# A nanobody against a DUF302 protein, edit by edit

The surface this nanobody covers is one face of a helix, with the loop leading into it and the strands alongside, on a DUF302 domain-containing protein from Bacillota.

Target: MQAIYQVTTPKSFNDTIAAVQASTQANGFRVLHIHDVQATLAEKNFQREPLNIIEVCNAKYAHTALMIDVTVSLLMPCRINVYREGEKTVISTVKPTALVTMFSNNELKDFAENVEEVLLKIIDQSV

Starting nanobody: EVQLVESGGGLVQAGGSLRLSCVASGITISKRVMAWYRQPPGNERDWVATIGDDDAFYADSVKGRFTVSRDNAKNTLYLQMNSLEPEDTATYYCWDHDEDIWGQGTLVTVSS

Here is the predicted structure of the unmutated complex.
Amino acid sequence: MQAIYQVTTPKSFNDTIAAVQASTQANGFRVLHIHDVQATLAEKNFQREPLNIIEVCNAKYAHTALMIDVTVSLLMPCRINVYREGEKTVISTVKPTALVTMFSNNELKDFAENVEEVLLKIIDQSV
Amino acid sequence: EVQLVESGGGLVQAGGSLRLSCVASGITISKRVMAWYRQPPGNERDWVATIGDDDAFYADSVKGRFTVSRDNAKNTLYLQMNSLEPEDTATYYCWDHDEDIWGQGTLVTVSS
């Protein structure tokens, strides 16, 4: 079982970020926060290729998850990461179904499958 | 200091057009992720459009009517708004991804 879902795109880093933001919102999720890791590290004189960690959330899904088990908050919000790797841009996430295996709860499993379907769609549409 | 300053808002009749400008200082806007958001009265700030290096993306509610662009020589991001509807009434904000900063906003009121 692969816990990580990842795709590559020929788009530039910035066009990929723009595509992920648009696809997130087109699929009923909101972008809560974007962590610009390259910029944050550069402030401390560390260098790396561009990397953004994009926090995404859907309020209805979040409410449902918390109603099932409030400890699921440890896995929230969902994150879509975008980074440069050589001449290509990578979009990746940890699958919700992989994350919930830490909880022995069939209700969480079924819920995670629903969230994962949308999350992977967001990523696929950003290529 | 990095600043974004929006302008071009105003009162327009439904079906009309406006072009919003966002003038940047302290950064060069070429090859940056930038966006327009809007906040209707009494509501949350909604995404309108985003521009990356070469590609632009739009919310479904504005697709085909609005166009985001930039003029690197003037260091200015634009939002061309055509076929305006009363539902487009909002304060429009310019946003820069890298600096995570917002402008002060410019009010657009669309009358029926």
């Amino acid at each position: 079982m692969q816990a990580i879902y990842q795709v590559t795109t020929p788009k530039s880093f910035n066009d990929t970020i723009a595509a992920v933001q648009a696809s997130t919102q087109a699929n009923g999720f909101r972008v809560l926060h974007i962590h610009d890791v390259q910029a944050t590290l550069a402030e401390k004189n560390f260098q790396r290729e561009p990397l953004n960690i994009i926090e995404v959330c859907n309020a209805k899904y979040a409410h449902t998850a918390l109603m099932i088990d409030v400890t699921v908050s440890l896995l929230m919000p969902c994150r879509i990461n975008v980074y440069r790797e050589g001449e290509k841009t990578v979009i990746s996430t940890v699958k919700p179904t992989a994350l919930v295996t830490m909880f022995s709860n069939n209700e969480l499993k079924d819920f995670a499958e629903n969230v994962e379907e949308v999350l992977l769609k967001i990523i696929d549409q950003s290529v | 200091e990095v600043q974004l300053v929006e302008s071009g808002g105003g009162l327009v009749q439904a079906g009309g057009s406006l072009r919003l400008s966002c003038v940047a200082s302290g950064i060069t806007i070429s090859k940056r992720v930038m966006a327009w958001y809007r906040q209707p009265p009494g509501n949350e700030r909604d995404w309108v459009a985003t521009i990356g290096d070469d590609d632009a993306f739009y919310a479904d509610s504005v697709k085909g009517r609005f166009t985001v662009s930039r003029d690197n020589a003037k260091n200015t991001l634009y939002l061309q708004m055509n076929s305006l509807e009363p539902e487009d009434t909002a304060t429009y904000y310019c946003w820069d991804h890298d600096e995570d900063i917002w402008g002060q906003g410019t009010l657009v009121t669309v009358s029926s």

Nothing here is measured: structures and outcomes alike come from computational prediction. Residues are numbered sequentially along each chain, not by an antibody scheme. Every edit is to the binder, and each variant is built on and compared with the incumbent, the best design so far.

## 1. Gly52Thr

Gly52, in CDR2, lightly brushes target Asn14, Asp15 and Ala18. What happens when it becomes threonine?

Prediction: The variant underperforms badly in silico and has no reliable pose. Glycine probably lets the loop lie closer to the helix than a branched side chain allows.

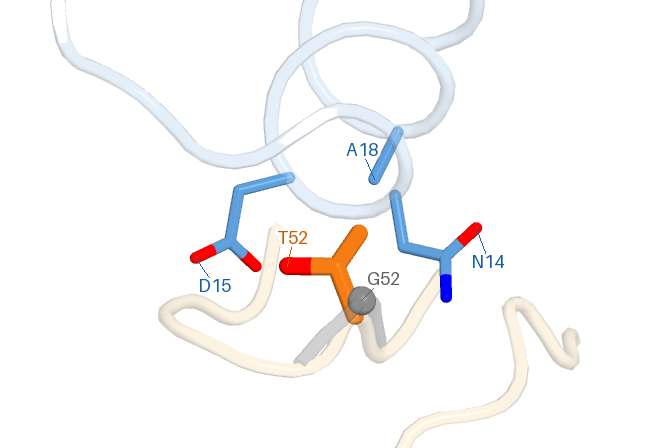
Gly52Thr overlaid on the incumbent's pose near target Asn14, Asp15 and Ala18, with the old side chain gray, the new one orange and target residues blue. Throughout, dashed lines are the polar contacts of just the one model drawn; the discussion ignores those that don't recur across predictions.

## 2. Gly52Arg

How does a long, flexible arginine fare in place of Gly52, beside target Asn14, Asp15 and Ala18?

Prediction: It underperforms by a wide margin in silico, with no dependable placement. Arginine could in principle pair with target Asp15, but there seems to be no room for it.

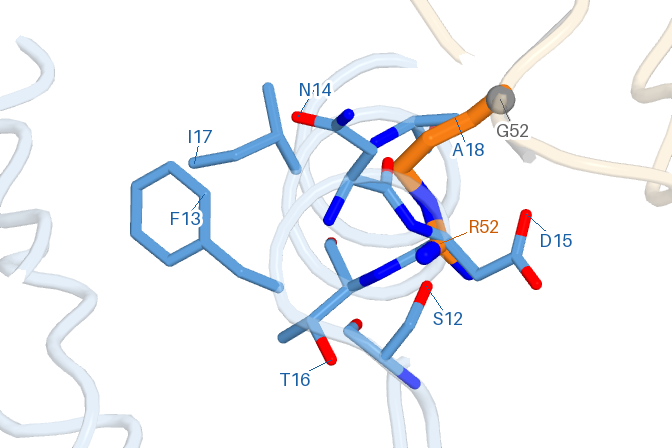
Gly52Arg overlaid on the incumbent's pose, with target Ser12 through Ala18.

## 3. Phe57Arg

Phe57, in CDR2, rests on target Ala18, Ala19 and Ala22. What does exchanging its ring for a charged chain do?

Prediction: In silico, the variant heavily underperforms and docks differently. Arg57 lies against target Ser23 and Gln125, hydrogen bonding to the latter's side chain and backbone. The alanines offer a charge no partner, which may explain the move.

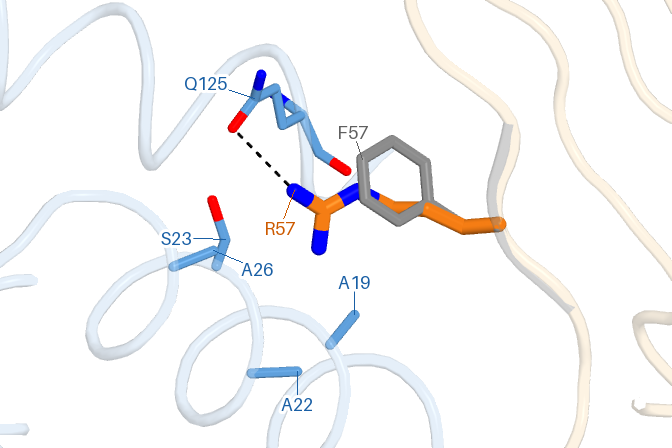
Phe57Arg with the old binder overlaid on the new pose, showing target Ala19, Ala22, Ser23, Ala26 and Gln125.

## 4. Asp55Tyr and His97Ser

In CDR2, Asp55 forms a salt bridge with target Lys11 and lies against the like-charged target Asp15, making a backbone hydrogen bond to it. In CDR3, His97 contacts target Ile17 and Ile34 and hydrogen bonds to target Asn52. What if the first grows and the second shrinks?

Prediction: The pair underperforms severely in silico, leaving the pose uncertain. Tyrosine may crowd the helix, or serine may leave the isoleucines uncovered; the effects cannot be separated.

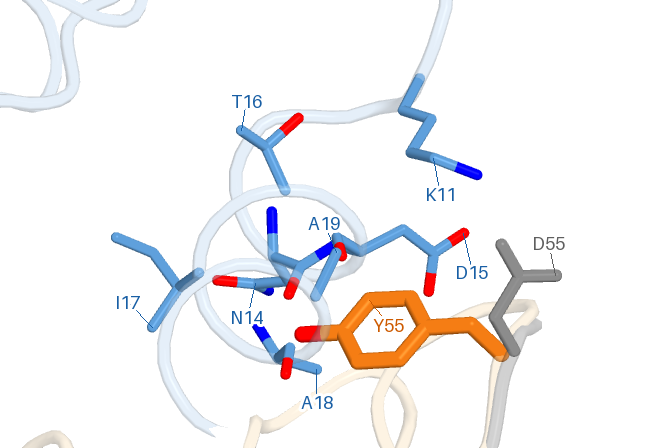
Asp55Tyr overlaid on the incumbent's pose, with target Lys11 and Asn14 through Ala19.

## 5. Arg32Thr

Arg32, in CDR1, only grazes target Asn14. Does a short, uncharged threonine change anything?

Prediction: The variant is about level in silico, so the incumbent stays. Thr32 grazes the same asparagine, and binder Trp95 gains contact with target Ile34. Arginine's length and charge appear to contribute little here.

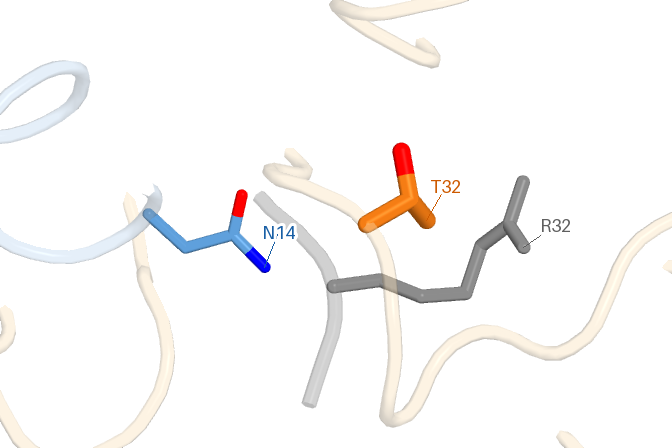
Arg32Thr beside target Asn14.

## 6. Asp54Phe

Asp54, in CDR2, makes a backbone hydrogen bond to target Asp15, whose negative charge is close to its own. How does phenylalanine compare?

Prediction: It falls far behind, underperforming in silico without a credible pose. Any relief from repulsion may be outweighed by putting a wholly nonpolar ring in polar surroundings.

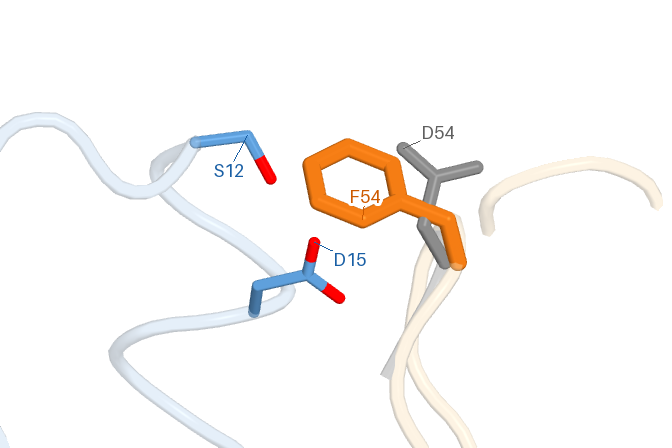
Asp54Phe overlaid on the incumbent's pose, with target Ser12 and Asp15.

## 7. Gly52Met

What about methionine, unbranched and pliable, where Gly52 skims target Asn14, Asp15 and Ala18?

Prediction: This variant greatly underperforms in silico and finds no settled position. Flexibility apparently cannot make up for added volume.

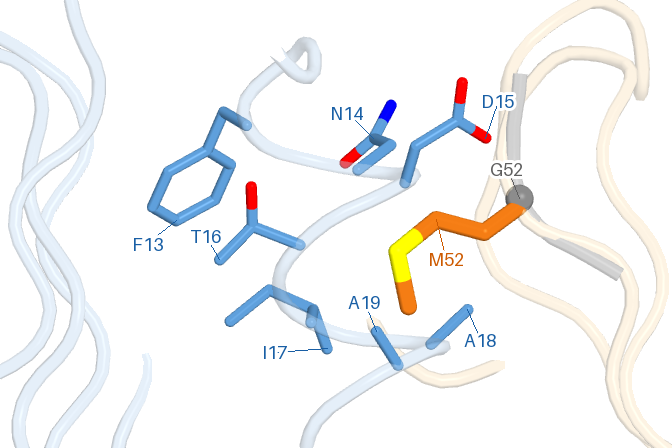
Gly52Met overlaid on the incumbent's pose, with target Phe13 through Ala19.

## 8. Val33Thr and Phe57Tyr

Val33, in CDR1, sits against target Asn14 and Ile17, while Phe57 covers target Ala18, Ala19 and Ala22. What follows when each acquires a hydroxyl?

Prediction: Together they underperform sharply in silico, and no trustworthy pose emerges. Burying a hydroxyl without a partner is costly, and either edit, or both, could be paying that price.

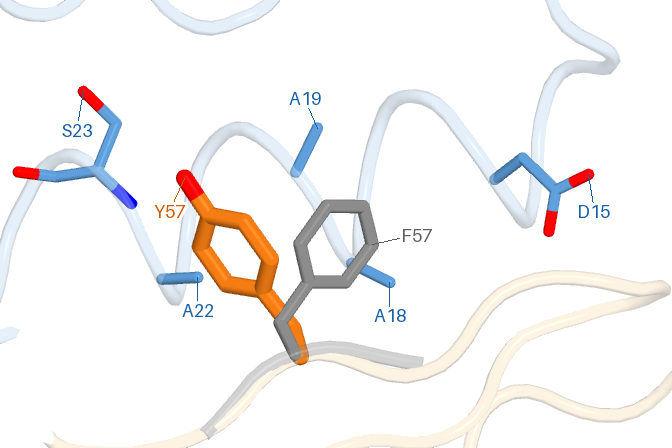
Phe57Tyr overlaid on the incumbent's pose, with target Asp15, Ala18, Ala19, Ala22 and Ser23.

## 9. Gly52Leu

Gly52 makes only glancing contact with target Asn14, Asp15 and Ala18. How does hydrophobic leucine do there?

Prediction: Leucine underperforms drastically in silico, with the docking unresolved. It probably pushes the loop off the helix before it can make useful contact with the alanine.

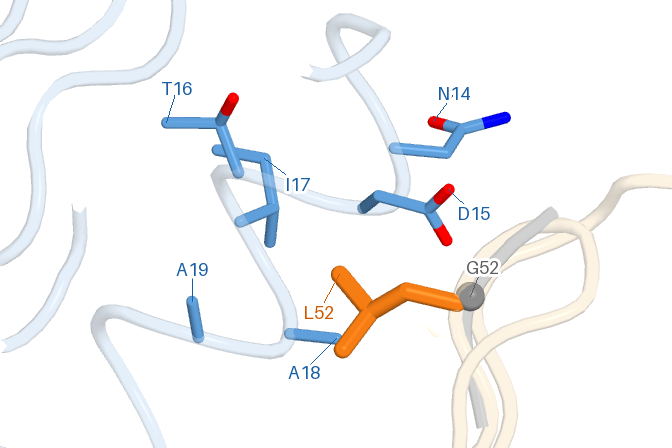
Gly52Leu overlaid on the incumbent's pose, with target Asn14 through Ala19.

## 10. Arg32Lys and Asp100Glu

Arg32 brushes target Asn14, and Asp100, in CDR3, has no lasting contact with the target. What comes of swapping both while keeping their charges?

Prediction: The variant roughly ties the incumbent in silico and is not kept. Lys32 still brushes the asparagine and Glu100 stays clear of the target, consistent with mild changes at the periphery.

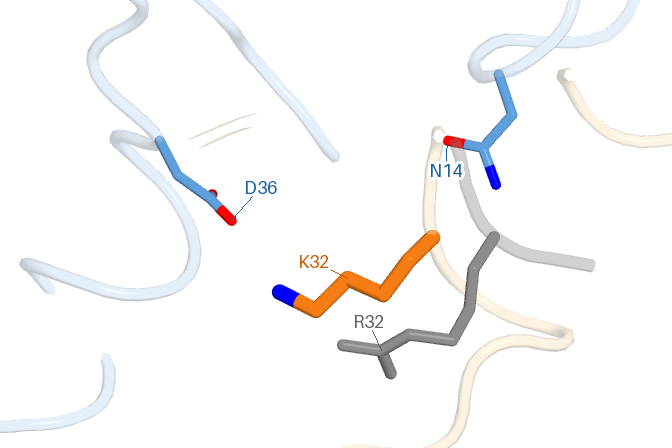
Arg32Lys with target Asn14 and Asp36.

## 11. Asp100Arg

Asp100 holds no persistent target contact. What does reversing its charge do?

Prediction: The variant underperforms markedly in silico. Arg100 reaches target His33, lying against it and forming a hydrogen bond, so the new contacts do not explain the large drop. Since glutamate was tolerated, negative charge may matter here.

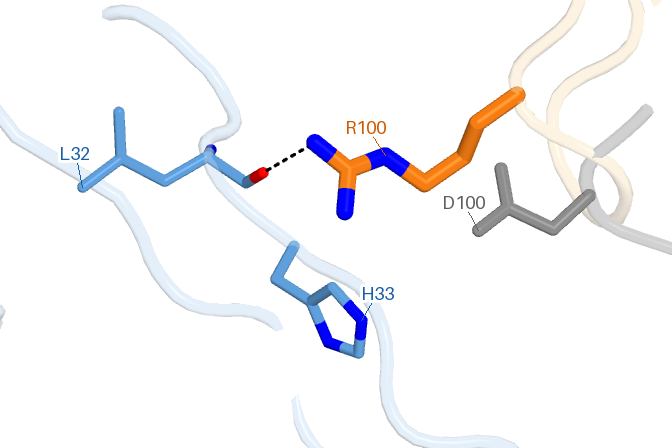
Asp100Arg with target Leu32 and His33.

## 12. Phe57Ser

How does small, polar serine compare with Phe57 over target Ala18, Ala19 and Ala22?

Prediction: Serine trails by a long way, underperforming in silico with no firm pose. Alanines form a low, nonpolar surface, which serine is probably too short and polar to cover.

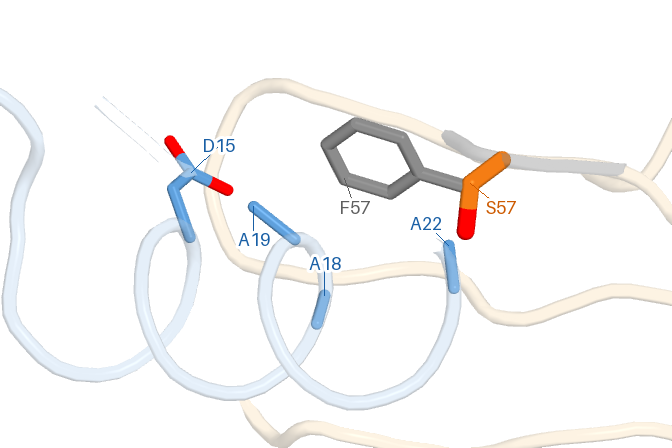
Phe57Ser overlaid on the incumbent's pose, with target Asp15, Ala18, Ala19 and Ala22.

## 13. Phe57Val

Valine is nonpolar like Phe57, but compact. How does it fare over target Ala18, Ala19 and Ala22?

Prediction: It also underperforms steeply in silico, and its placement is unreliable. Hydrophobicity alone seems insufficient without the ring's reach and broad face.

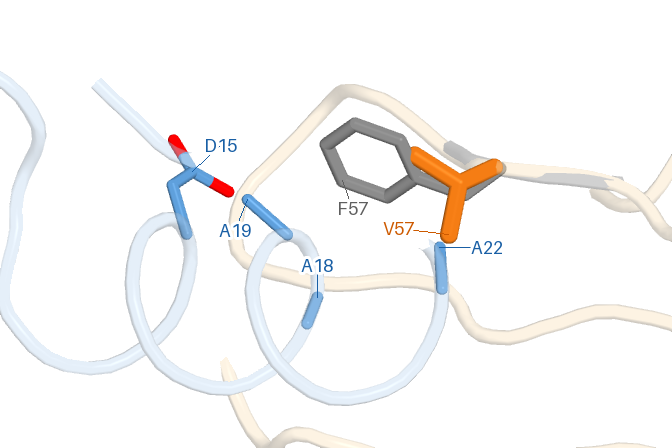
Phe57Val overlaid on the incumbent's pose, with target Asp15, Ala18, Ala19 and Ala22.

## 14. Asp55Ala

Asp55 pairs with target Lys11 while pressing against the like-charged target Asp15. What happens when alanine removes its carboxylate?

Prediction: The variant outperforms in silico and becomes the incumbent. Ala55 keeps the packing and backbone hydrogen bond with target Asp15, losing both the salt bridge and the repulsion. Aspartate's short side chain may hold its charge where it costs more than it earns.

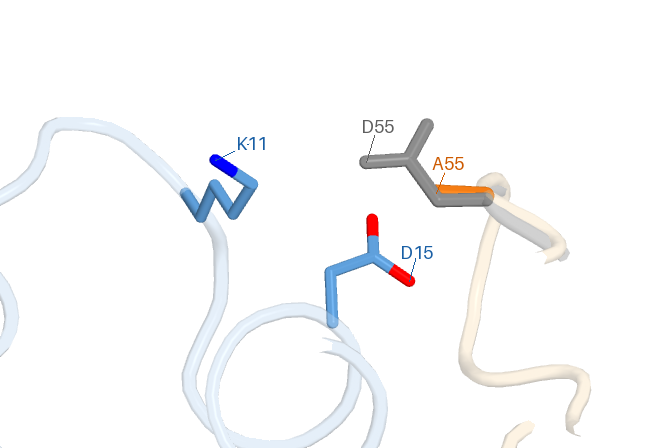
Asp55Ala with target Lys11 and Asp15.

## 15. His97Tyr

His97 leans on target Ile17 and Ile34 and hydrogen bonds to target Asn52. What does a larger aromatic side chain do?

Prediction: Tyrosine outperforms in silico, and the edit is carried forward alongside Ala55. Tyr97 keeps the same partners, while binder Tyr37 and Thr50 gain hydrogen bonds to target Gln21. The larger ring may cover the isoleucines better and settle the neighbouring surface against the helix.

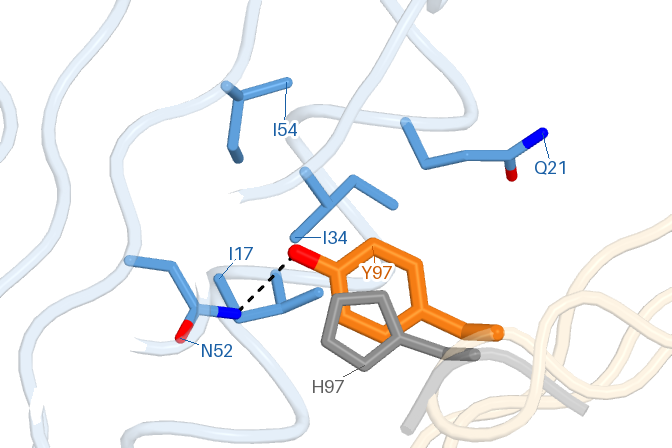
His97Tyr with target Ile17, Gln21, Ile34, Asn52 and Ile54.

## 16. Gly52Ile

With Ala55 and Tyr97 in place, how does isoleucine do at Gly52, next to target Asn14, Asp15 and Ala18?

Prediction: It underperforms enormously in silico, with no convincing pose. Polar, charged and nonpolar replacements all behave alike, suggesting a need for glycine's small size or backbone freedom.

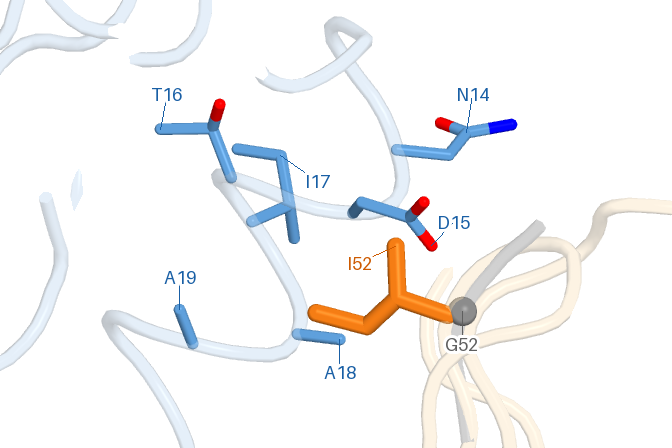
Gly52Ile overlaid on the incumbent's pose, with target Asn14 through Ala19.

## 17. Asp54His

Asp54 has a backbone hydrogen bond to target Asp15 and shares its charge. What does a polar ring do here?

Prediction: The result is essentially unchanged in silico, and Asp54 stays. His54 keeps the backbone bond and removes the repulsion, but binder Asp53 loses its hydrogen bond and packing with target Asn14. These effects may cancel. Histidine's polarity could be why it is tolerated where phenylalanine, on an earlier incumbent, is not.

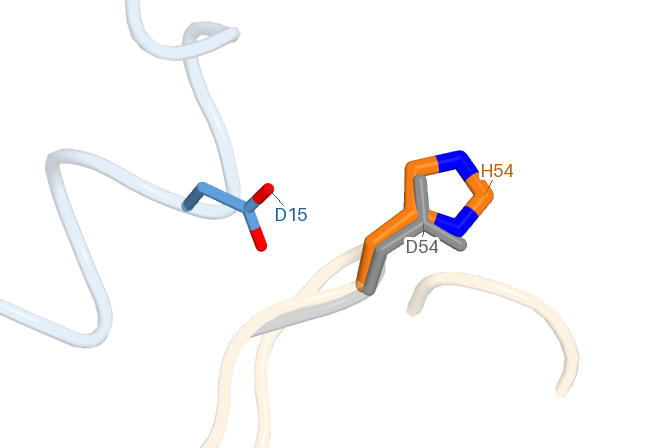
Asp54His beside target Asp15.

## 18. Asp53Glu and Ala55Glu

Asp53, in CDR2, hydrogen bonds to target Ser12 and Asn14, rests on the latter, and makes a backbone hydrogen bond to the like-charged target Asp15. Ala55 has packing and a backbone bond with that same aspartate. What if both become glutamate?

Prediction: The pair outperforms in silico and takes over as incumbent. Glu53 keeps the Ser12 and backbone bonds, gives up Asn14 and escapes the repulsion. Glu55 retains alanine's contacts and restores the salt bridge to target Lys11, although its charge is again near target Asp15. Longer side chains may position the charges better, but neither edit can be credited alone.

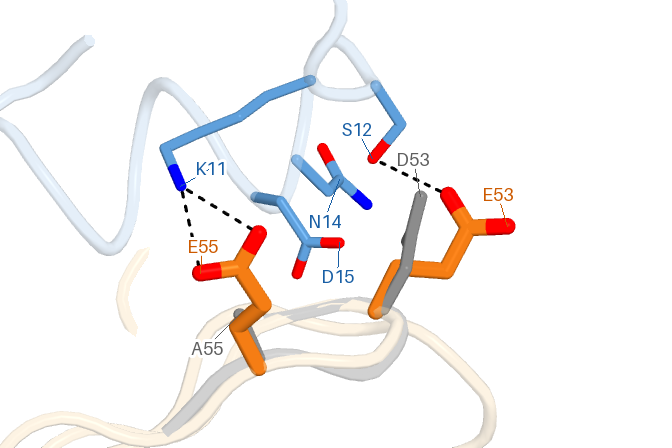
Asp53Glu and Ala55Glu with target Lys11, Ser12, Asn14 and Asp15.

## 19. Asp98Glu

Asp98, in CDR3, sits near the like-charged target Asp36. Does lengthening it matter?

Prediction: The variant holds even in silico, leaving the incumbent in place. Glu98 remains close to that aspartate, so the repulsion presumably persists.

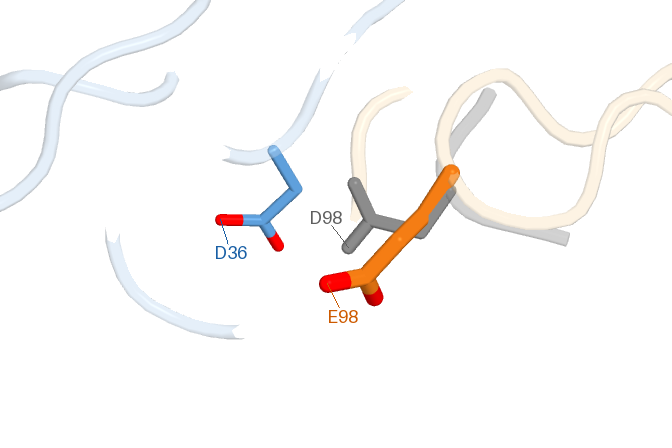
Asp98Glu beside target Asp36.

## The overall best design

The best design is variant 18, which differs from the start by Asp53Glu, Asp55Glu and His97Tyr. It far outperforms the start in silico, with a confidently predicted interface.

Final nanobody: EVQLVESGGGLVQAGGSLRLSCVASGITISKRVMAWYRQPPGNERDWVATIGEDEAFYADSVKGRFTVSRDNAKNTLYLQMNSLEPEDTATYYCWDYDEDIWGQGTLVTVSS

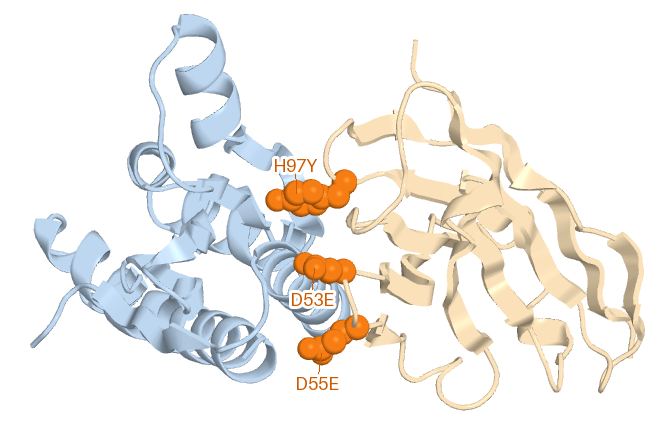
The final complex, with the target pale blue, the binder pale orange and side chains that differ from the start as orange spheres.

## What does this target want from a binder?

The predictions favor a close fit along the helix. That means glycine at binder position 52 and phenylalanine at 57, spread over target Ala18, Ala19 and Ala22. At binder position 97 they favor tyrosine, which covers target Ile17 and Ile34 while hydrogen bonding to target Asn52. Binder Val33, Tyr37, Trp47, Thr50 and Trp95 complete the modelled face, though none is tested alone.

Near target Asp15, the favored CDR2 keeps its backbone hydrogen bonds, and placement seems to matter more than net charge. Binder position 55 does better with alanine than aspartate, and better still with glutamate when Glu53 accompanies it. Position 54 accepts polar aspartate or histidine, while position 32 tolerates each replacement tried.

The predictions argue against bulk at binder position 52, smaller or charged side chains at 57, phenylalanine at 54 and arginine at 100. They also disfavor the pairs Val33Thr with Phe57Tyr and Asp55Tyr with His97Ser.